Interviewer: The target is a 4'-phosphopantetheinyl transferase domain-containing protein.

Target sequence: MLGNDIVDLGLAKTQSNWRRRNYLDKIFTAEEKLLITSSQKPDEMVWLLWSMKEAAYKIYNRKTGIRSFAPTSLRCIIHPDTNQTFGEVHIEGHTYFTKSDIYTHYLHTIATAEAVHLNCTHIAIYKAPDHLFDYKSTKPGCVSHHGQFLALVYELQS

Starting binder: EELQDVVVKLNRDGDYFKLTLTIKNLETGEIKEYSQTFKKADDDTIDDALEEFVKKYLGSDSFWGGYPFYNEENESIRIPIIQ

Folding the sequences together gives this model.
Amino acid sequence: MLGNDIVDLGLAKTQSNWRRRNYLDKIFTAEEKLLITSSQKPDEMVWLLWSMKEAAYKIYNRKTGIRSFAPTSLRCIIHPDTNQTFGEVHIEGHTYFTKSDIYTHYLHTIATAEAVHLNCTHIAIYKAPDHLFDYKSTKPGCVSHHGQFLALVYELQS
Amino acid sequence: EELQDVVVKLNRDGDYFKLTLTIKNLETGEIKEYSQTFKKADDDTIDDALEEFVKKYLGSDSFWGGYPFYNEENESIRIPIIQ
């Protein structure tokens, strides 16, 4: 079971004001706020942590049927010395493992229930509107759309 | 799970503001629209109204999917596609 989230970083820069009063407190734990404020790229850290929460929650929701997203109750850990590529999200006693790719114009995070499955994924990212594209017939494990980007993720082993 | 473009517009008029929720199904082109007017008491009133309004029509997951992309200086808030 896969989760993913894509962030259009260009759009996010104008669409969001994450520095406004109460924003960080509503979304992030104290430890995550420290990661953001101590980062040399705080904007990028905000979206990395957010994408981890979204990707992991998609798995949690599908497995449990629980529809109560509370961002501060999802606790992200970024693995040291992985260039922010790998991490974990803890949700109500469940652990999800994440892999993130950060590019100039977008950030994409995948999540799995088991760390070994992070290496068993295929990622397809499309730019521009895709309403004429029948992506559902390709049976993706998860889908994410933000701004100009559509991201599909597939398990490589059936 | 359908691709949707979901936008909430904020229009301010003196002591009042209006929230308009527009849901476009990107696969079918169908559009749904809802609106409600609120009276502003302080800055936190807009955040509370946004939470109440979006949760009423789309649920908690959708509100939190969009809240990170709220900018009080923009007229609109885009809520990412919900799986």
């Amino acid at each position: 079971m896969l989760g993913n989230d894509i962030v259009d970083l260009g759009l996010a820069k104008t669409q969001s004001n994450w520095r406004r009063r109460n924003y960080l407190d509503k979304i992030f734990t104290a430890e995550e706020k420290l990661l953001i404020t101590s980062s040399q790229k705080p904007d990028e850290m905000v979206w990395l942590l957010w994408s981890m929460k979204e990707a992991a929650y998609k798995i949690y929701n599908r497995k449990t049927g629980i529809r109560s997203f509370a961002p501060t109750s999802l606790r992200c850990i970024i693995h040291p010395d992985t260039n922010q590529t790998f991490g974990e999200v803890h949700i109500e006693g469940h652990t999800y493992f994440t892999k993130s790719d950060i590019y100039t114009h977008y950030l994409h995070t995948i999540a799995t229930a088991e760390a070994v499955h992070l290496n068993c994924t295929h990622i397809a990212i499309y730019k521009a509107p895709d309403h004429l594209f029948d992506y559902k017939s390709t049976k993706p494990g998860c889908v994410s759309h933000h701004g100009q980007f559509l991201a599909l993720v597939y398990e490589l082993q059936s | 799970e359908e691709l949707q473009d979901v936008v909430v517009k904020l229009n301010r008029d003196g002591d009042y503001f209006k929230l308009t929720l527009t849901i476009k199904n990107l696969e079918t082109g169908e559009i749904k629209e809802y609106s409600q007017t609120f009276k502003k008491a302080d800055d936190d009133t807009i955040d509370d109204a946004l939470e109440e309004f979006v949760k009423k029509y789309l649920g908690s997951d959708s509100f939190w999917g969009g809240y990170p992309f709220y900018n009080e200086e923009n007229e609109s808030i885009r809520i990412p596609i919900i799986q």

Every structure and outcome discussed here is computed, not measured.

What does E1Q/F69V/Y70F do in the binder's loops?

Designer: It comes out behind in the prediction. Originally, binder Phe69 rests against target Ala12, Gln15, Trp47 and His146, while the backbones of Glu1 and Tyr70 make hydrogen bonds. The variant has no reliable placement, so I can only infer that valine fills the aromatic ring's space poorly.

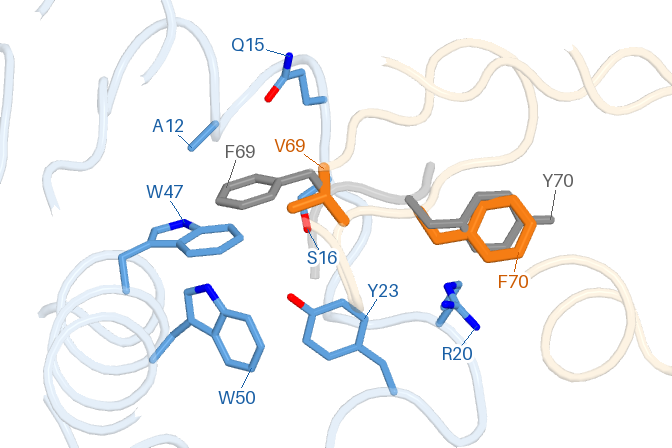
F69V/Y70F near target Gln15, Arg20 and Trp47, with old side chains gray, new ones orange and target residues blue. Dashes in these pictures mark polar contacts in a single prediction; some don't hold up in repeat predictions, and the text doesn't count them.

Interviewer: What about L26M/E27R/Y67K?

Designer: The modelled interaction gets much weaker, and the binding arrangement is uncertain. Binder Glu27 originally pairs with target Lys136, and Tyr67, in helix 2, lies against target Arg20, Lys26 and Ile27. Both replacements bring positive charge toward positive residues, so repulsion is plausible.

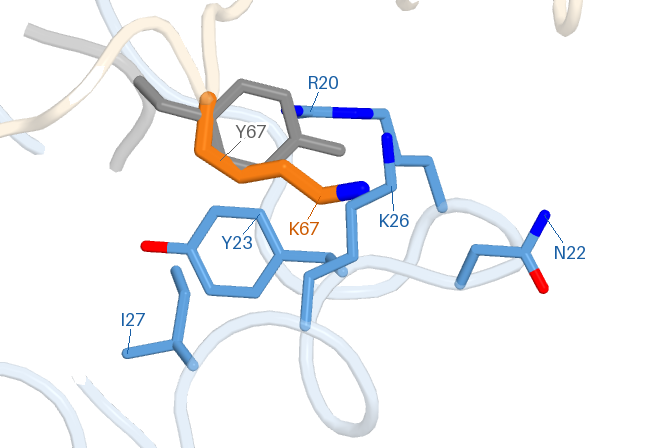
Y67K, overlaid on the earlier pose, near target Arg20, Lys26 and Ile27.

Interviewer: And E1K/D61R/Y67N?

Designer: It is far inferior by the score. The mutations remove binder Tyr67's ring and Asp61, which hydrogen-bonds to target Tyr57 and the backbone of target Phe69. Either loss could matter, but there is no dependable structure to consult.

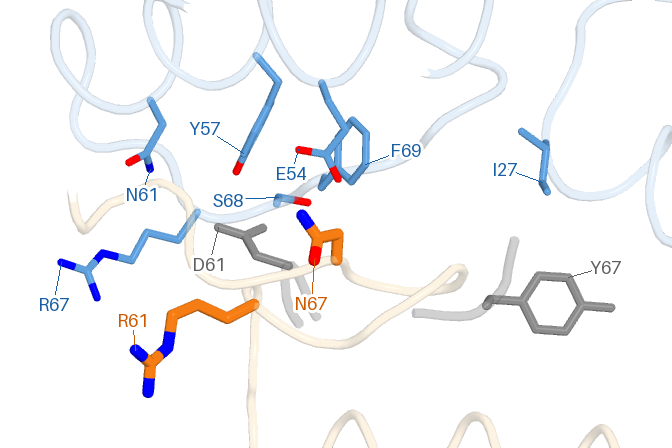
D61R/Y67N, overlaid on the earlier pose, near target Ile27, Tyr57 and Phe69.

Interviewer: How does Y67F/F69L fare?

Designer: It is expected to hurt. Binder position 67 loses the hydroxyl that can bond to target Arg20, and position 69 loses its ring beside target Trp47. The pose is again uncertain, and the start remains the working design.

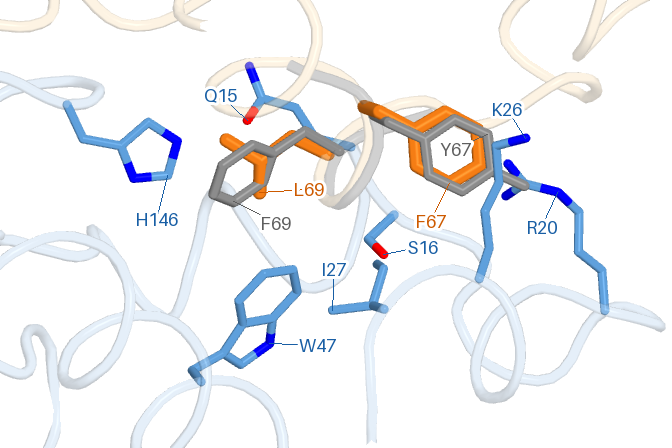
Y67F/F69L near target Arg20, Lys26 and Trp47.

Interviewer: What happens with D61E/G66I in helix 2?

Designer: This variant comes out ahead and becomes the working design. Binder Glu61 keeps the contacts with target Tyr57 but drops the bond to target Phe69's backbone. Binder Phe63 gains target Lys26, and binder Tyr67 gains target Tyr23. Ile66 makes no lasting contact, though replacing flexible glycine may steady the helix.

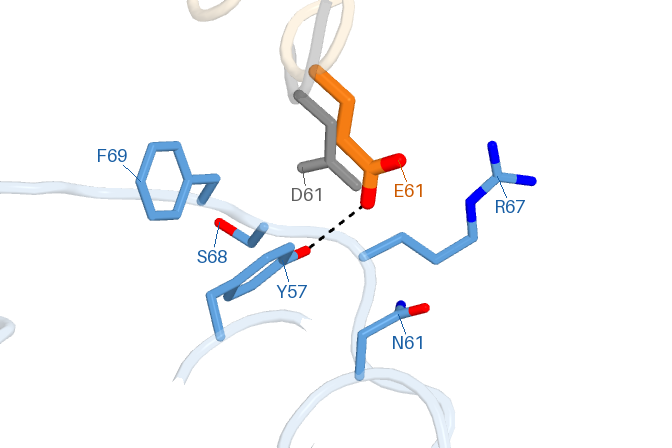
D61E near target Tyr57 and Phe69.

Interviewer: From there, L3K/D44Q?

Designer: The modelled interaction gets weaker. In helix 1, binder Asp44 has a salt bridge with target Arg21 and a hydrogen bond to Asn22, and neutral glutamine keeps neither. Position 3, in strand 1, only grazes the target before and after.

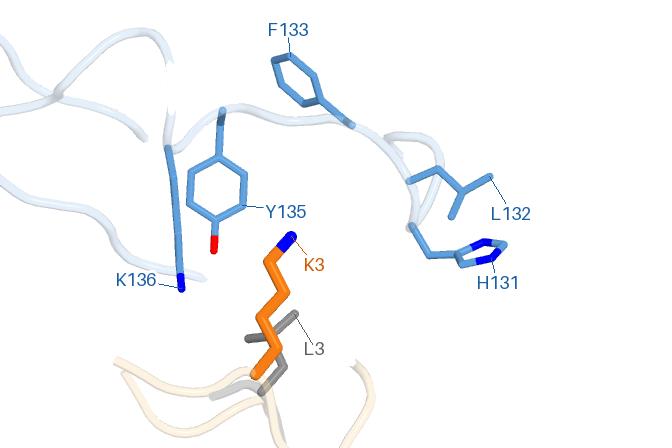
L3K near target His131, Phe133 and Tyr135.

Interviewer: And L3T/D44T?

Designer: That also falls behind in the prediction. Neither threonine holds a target contact. Both substitutions for Asp44 suggest that its charge is useful, although Leu3 changes each time too.

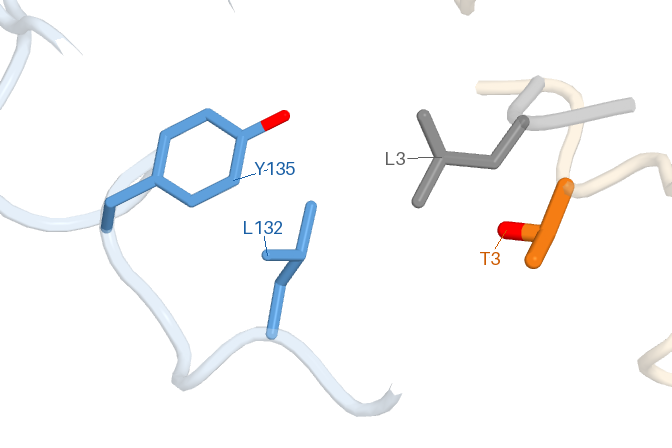
L3T near target Leu132 and Tyr135.

Interviewer: What does Y67F/N71H/I77N do?

Designer: It is superior by the score, and all three mutations carry forward. Binder Phe67 still lies against target Tyr23, Lys26 and Ile27, so the hydroxyl seems dispensable. Loop residue His71 adds contact with target Gln15, which position 77 only brushes either way. Binder Glu72 gains a salt bridge with target Arg20 and a hydrogen bond to Asn17. No single mutation can take the credit.

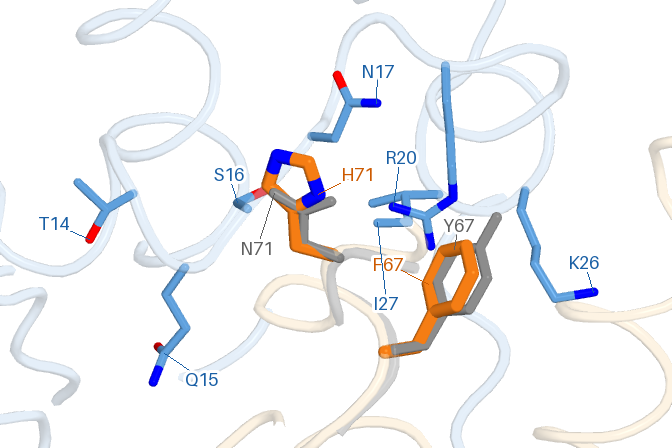
Y67F/N71H near target Gln15, Asn17, Lys26 and Ile27.

Interviewer: How about G65R/P80T?

Designer: The modelled interaction gets stronger, making this the working design. Where glycine has no steady contact, Arg65 reaches from helix 2 to form salt bridges with target Asp5 and Glu54 and a hydrogen bond to His145's backbone. In strand 4, Thr80 touches target His145, as proline does. The charge pairing looks favorable, but either mutation could be responsible.

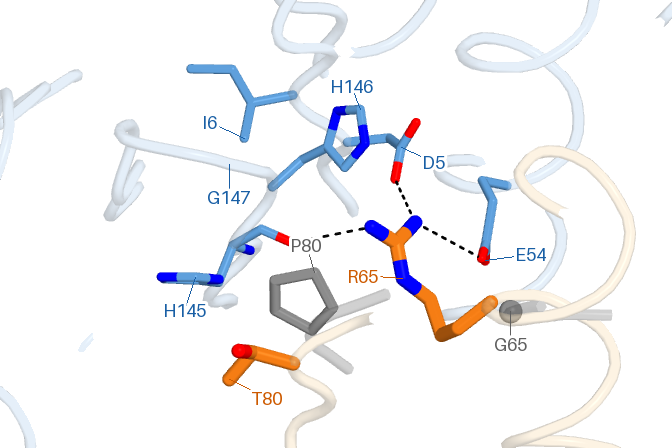
G65R/P80T near target Asp5, Glu54 and His145.

Interviewer: What about D48N/I79P?

Designer: It comes out behind in the prediction. Neutralizing binder Asp48 in helix 1 removes its salt bridge with target Lys26. Position 79 stays marginal to the interface, but proline may distort strand 4, whose Thr80 and Ile82 lose their target contacts.

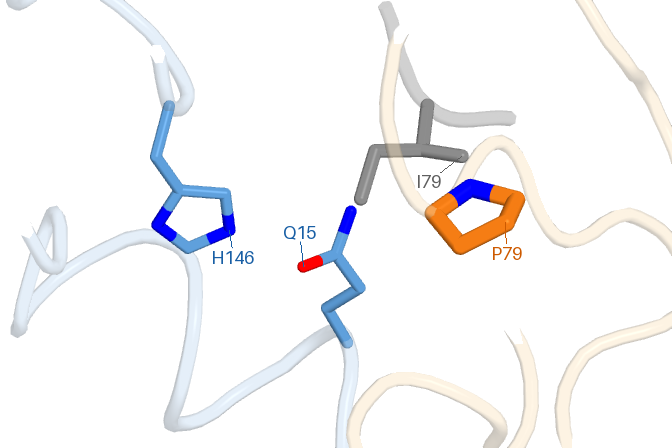
I79P near target Gln15 and His146.

Interviewer: And F63Q/E72V?

Designer: That is expected to hurt badly. Binder Phe63 leans on target Lys26 and Phe69, whereas polar glutamine engages neither. Val72 still touches target Arg20 but cannot reproduce glutamate's salt bridge or its bond to target Asn17. Losing packing and charge pairing together may explain the large drop.

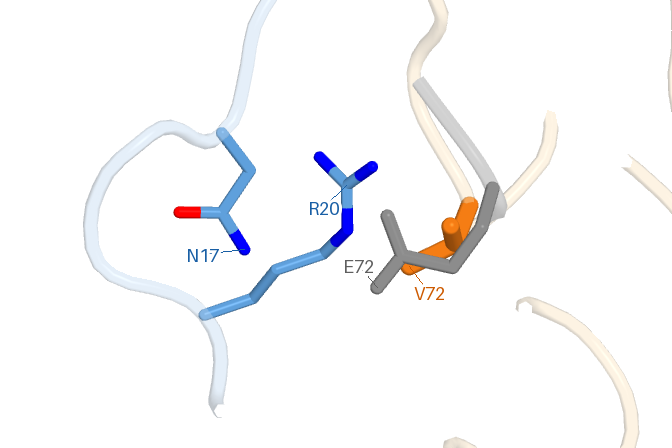
E72V near target Asn17 and Arg20.

Interviewer: How does E1Q/F69L/R78V compare?

Designer: It is inferior by the score. Binder positions 1 and 78 keep their backbone hydrogen bonds. Leu69 retains target Gln15, Trp47 and His146 but misses Val7 and Ala12, suggesting that phenylalanine fills this site more completely.

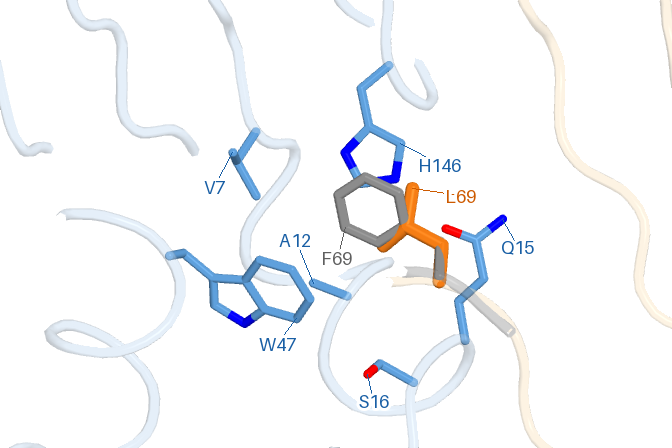
F69L near target Val7, Ala12 and Trp47.

Interviewer: What happens with E1Q/L10I/W64Y?

Designer: The modelled interaction weakens. Binder Trp64, in helix 2, nestles among target Trp50, Lys53, Glu54, Tyr57, Phe69, Pro71 and Leu74, and bonds to Ser68's backbone. The smaller tyrosine keeps only target Phe69 and Pro71. That is the likeliest cause, since position 1 keeps its bond and position 10 has no steady contact.

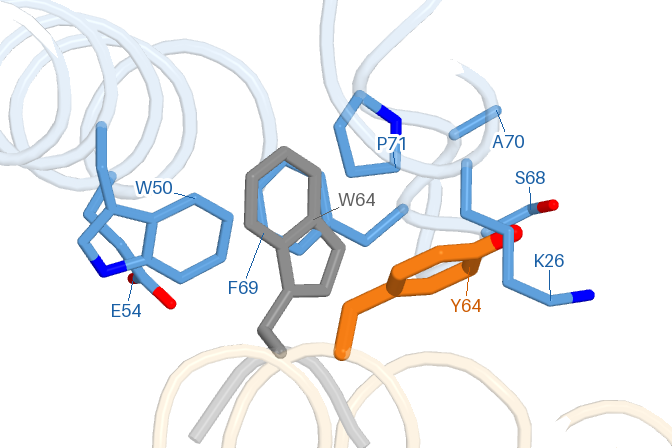
W64Y near target Trp50, Phe69 and Pro71.

Interviewer: And D47T/F69Y/E72Y?

Designer: The prediction puts it behind. Binder Tyr69 keeps the same neighbors as phenylalanine, so its contacts explain little. Binder positions 47 and 72 still touch the target, but both give up salt bridges with target Arg20, which may account for the result.

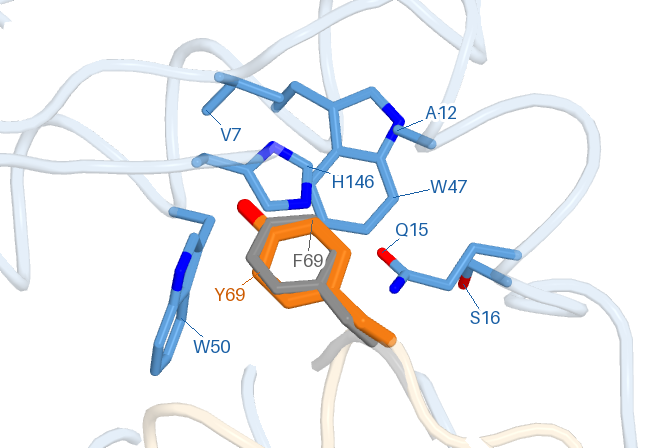
F69Y near target Val7, Trp47 and His146.

Interviewer: What does E2Q/R65K do?

Designer: It is about level by the score, so the working design stays. Binder position 2 still skims target Lys136. Lys65 holds none of arginine's contacts, while binder Leu3 and Ile79 gain packing against target His145 and His146, respectively. Those gains may compensate, or the salt bridges may contribute less than their appearance suggests.

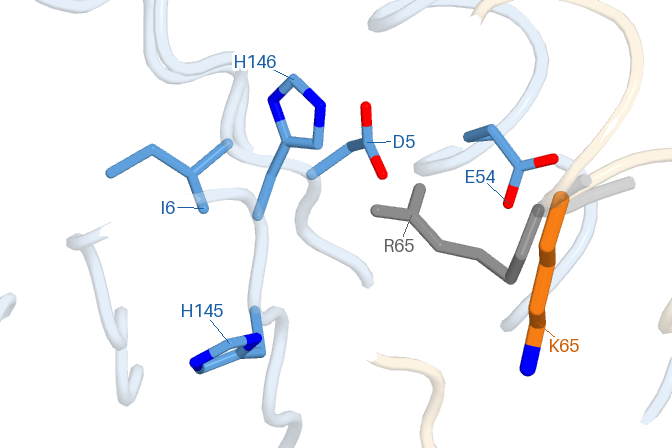
R65K near target Asp5, Glu54 and His145.

Interviewer: How about E51D/F63I/F67H?

Designer: It comes out far behind in the prediction. Binder Asp51 preserves the salt bridge with target Lys26, but Ile63 loses contact. His67 hydrogen-bonds to target Arg20 and stays against Lys26, yet lets go of target Tyr23, Ile27 and Phe69. New polar bonds apparently cannot replace the two phenyl rings' packing.

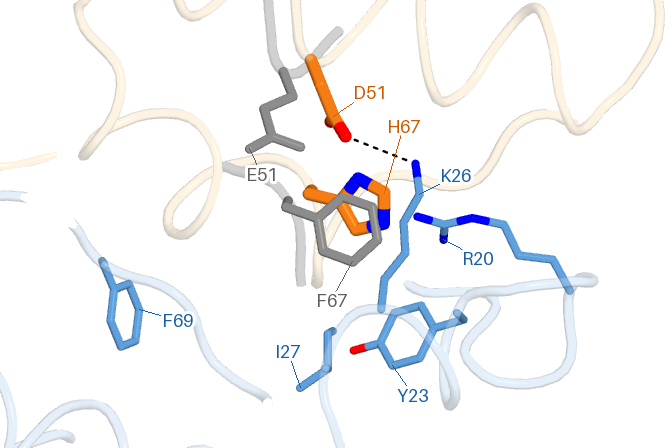
E51D/F67H near target Arg20, Tyr23, Lys26 and Ile27.

Interviewer: Which design is best overall?

Designer: The one carrying D61E/G65R/G66I/Y67F/N71H/I77N/P80T. It is far superior to the start by the score, and its interface is confidently predicted.

Its sequence: EELQDVVVKLNRDGDYFKLTLTIKNLETGEIKEYSQTFKKADDDTIDDALEEFVKKYLGSESFWRIFPFYHEENESNRITIIQ

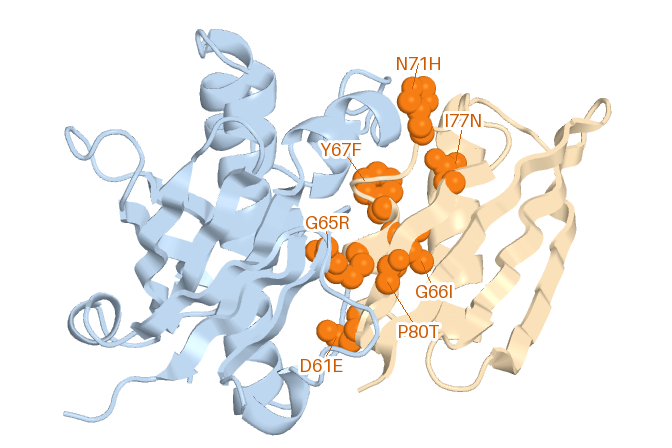
The whole final complex, with the target pale blue, the binder pale orange and side chains that differ from the start as orange spheres.

Interviewer: What does this target want from a binder?

Designer: The predictions favor an aromatic core on helix 2 and the following loop. Binder Phe63 and Phe67 cover the area around target Lys26 and Phe69, binder Trp64 fills the site by target Trp50 and Tyr57, and binder Phe69 sits among target Val7, Ala12 and Trp47.

Around that core, they favor acids facing the target's basic residues: binder Asp44 for Arg21, Asp47 and Glu72 for Arg20, and Asp48 and Glu51 for Lys26. Binder Glu61 suits target Tyr57, and binder Arg65 suits target Asp5 and Glu54, though a lysine variant does about as well.

Because the mutations come in groups, these individual preferences are inferences. The predictions argue against shrinking the core rings or making them polar, neutralizing the acids, placing positive charge beside target Arg20 and Lys26, and putting proline at binder position 79.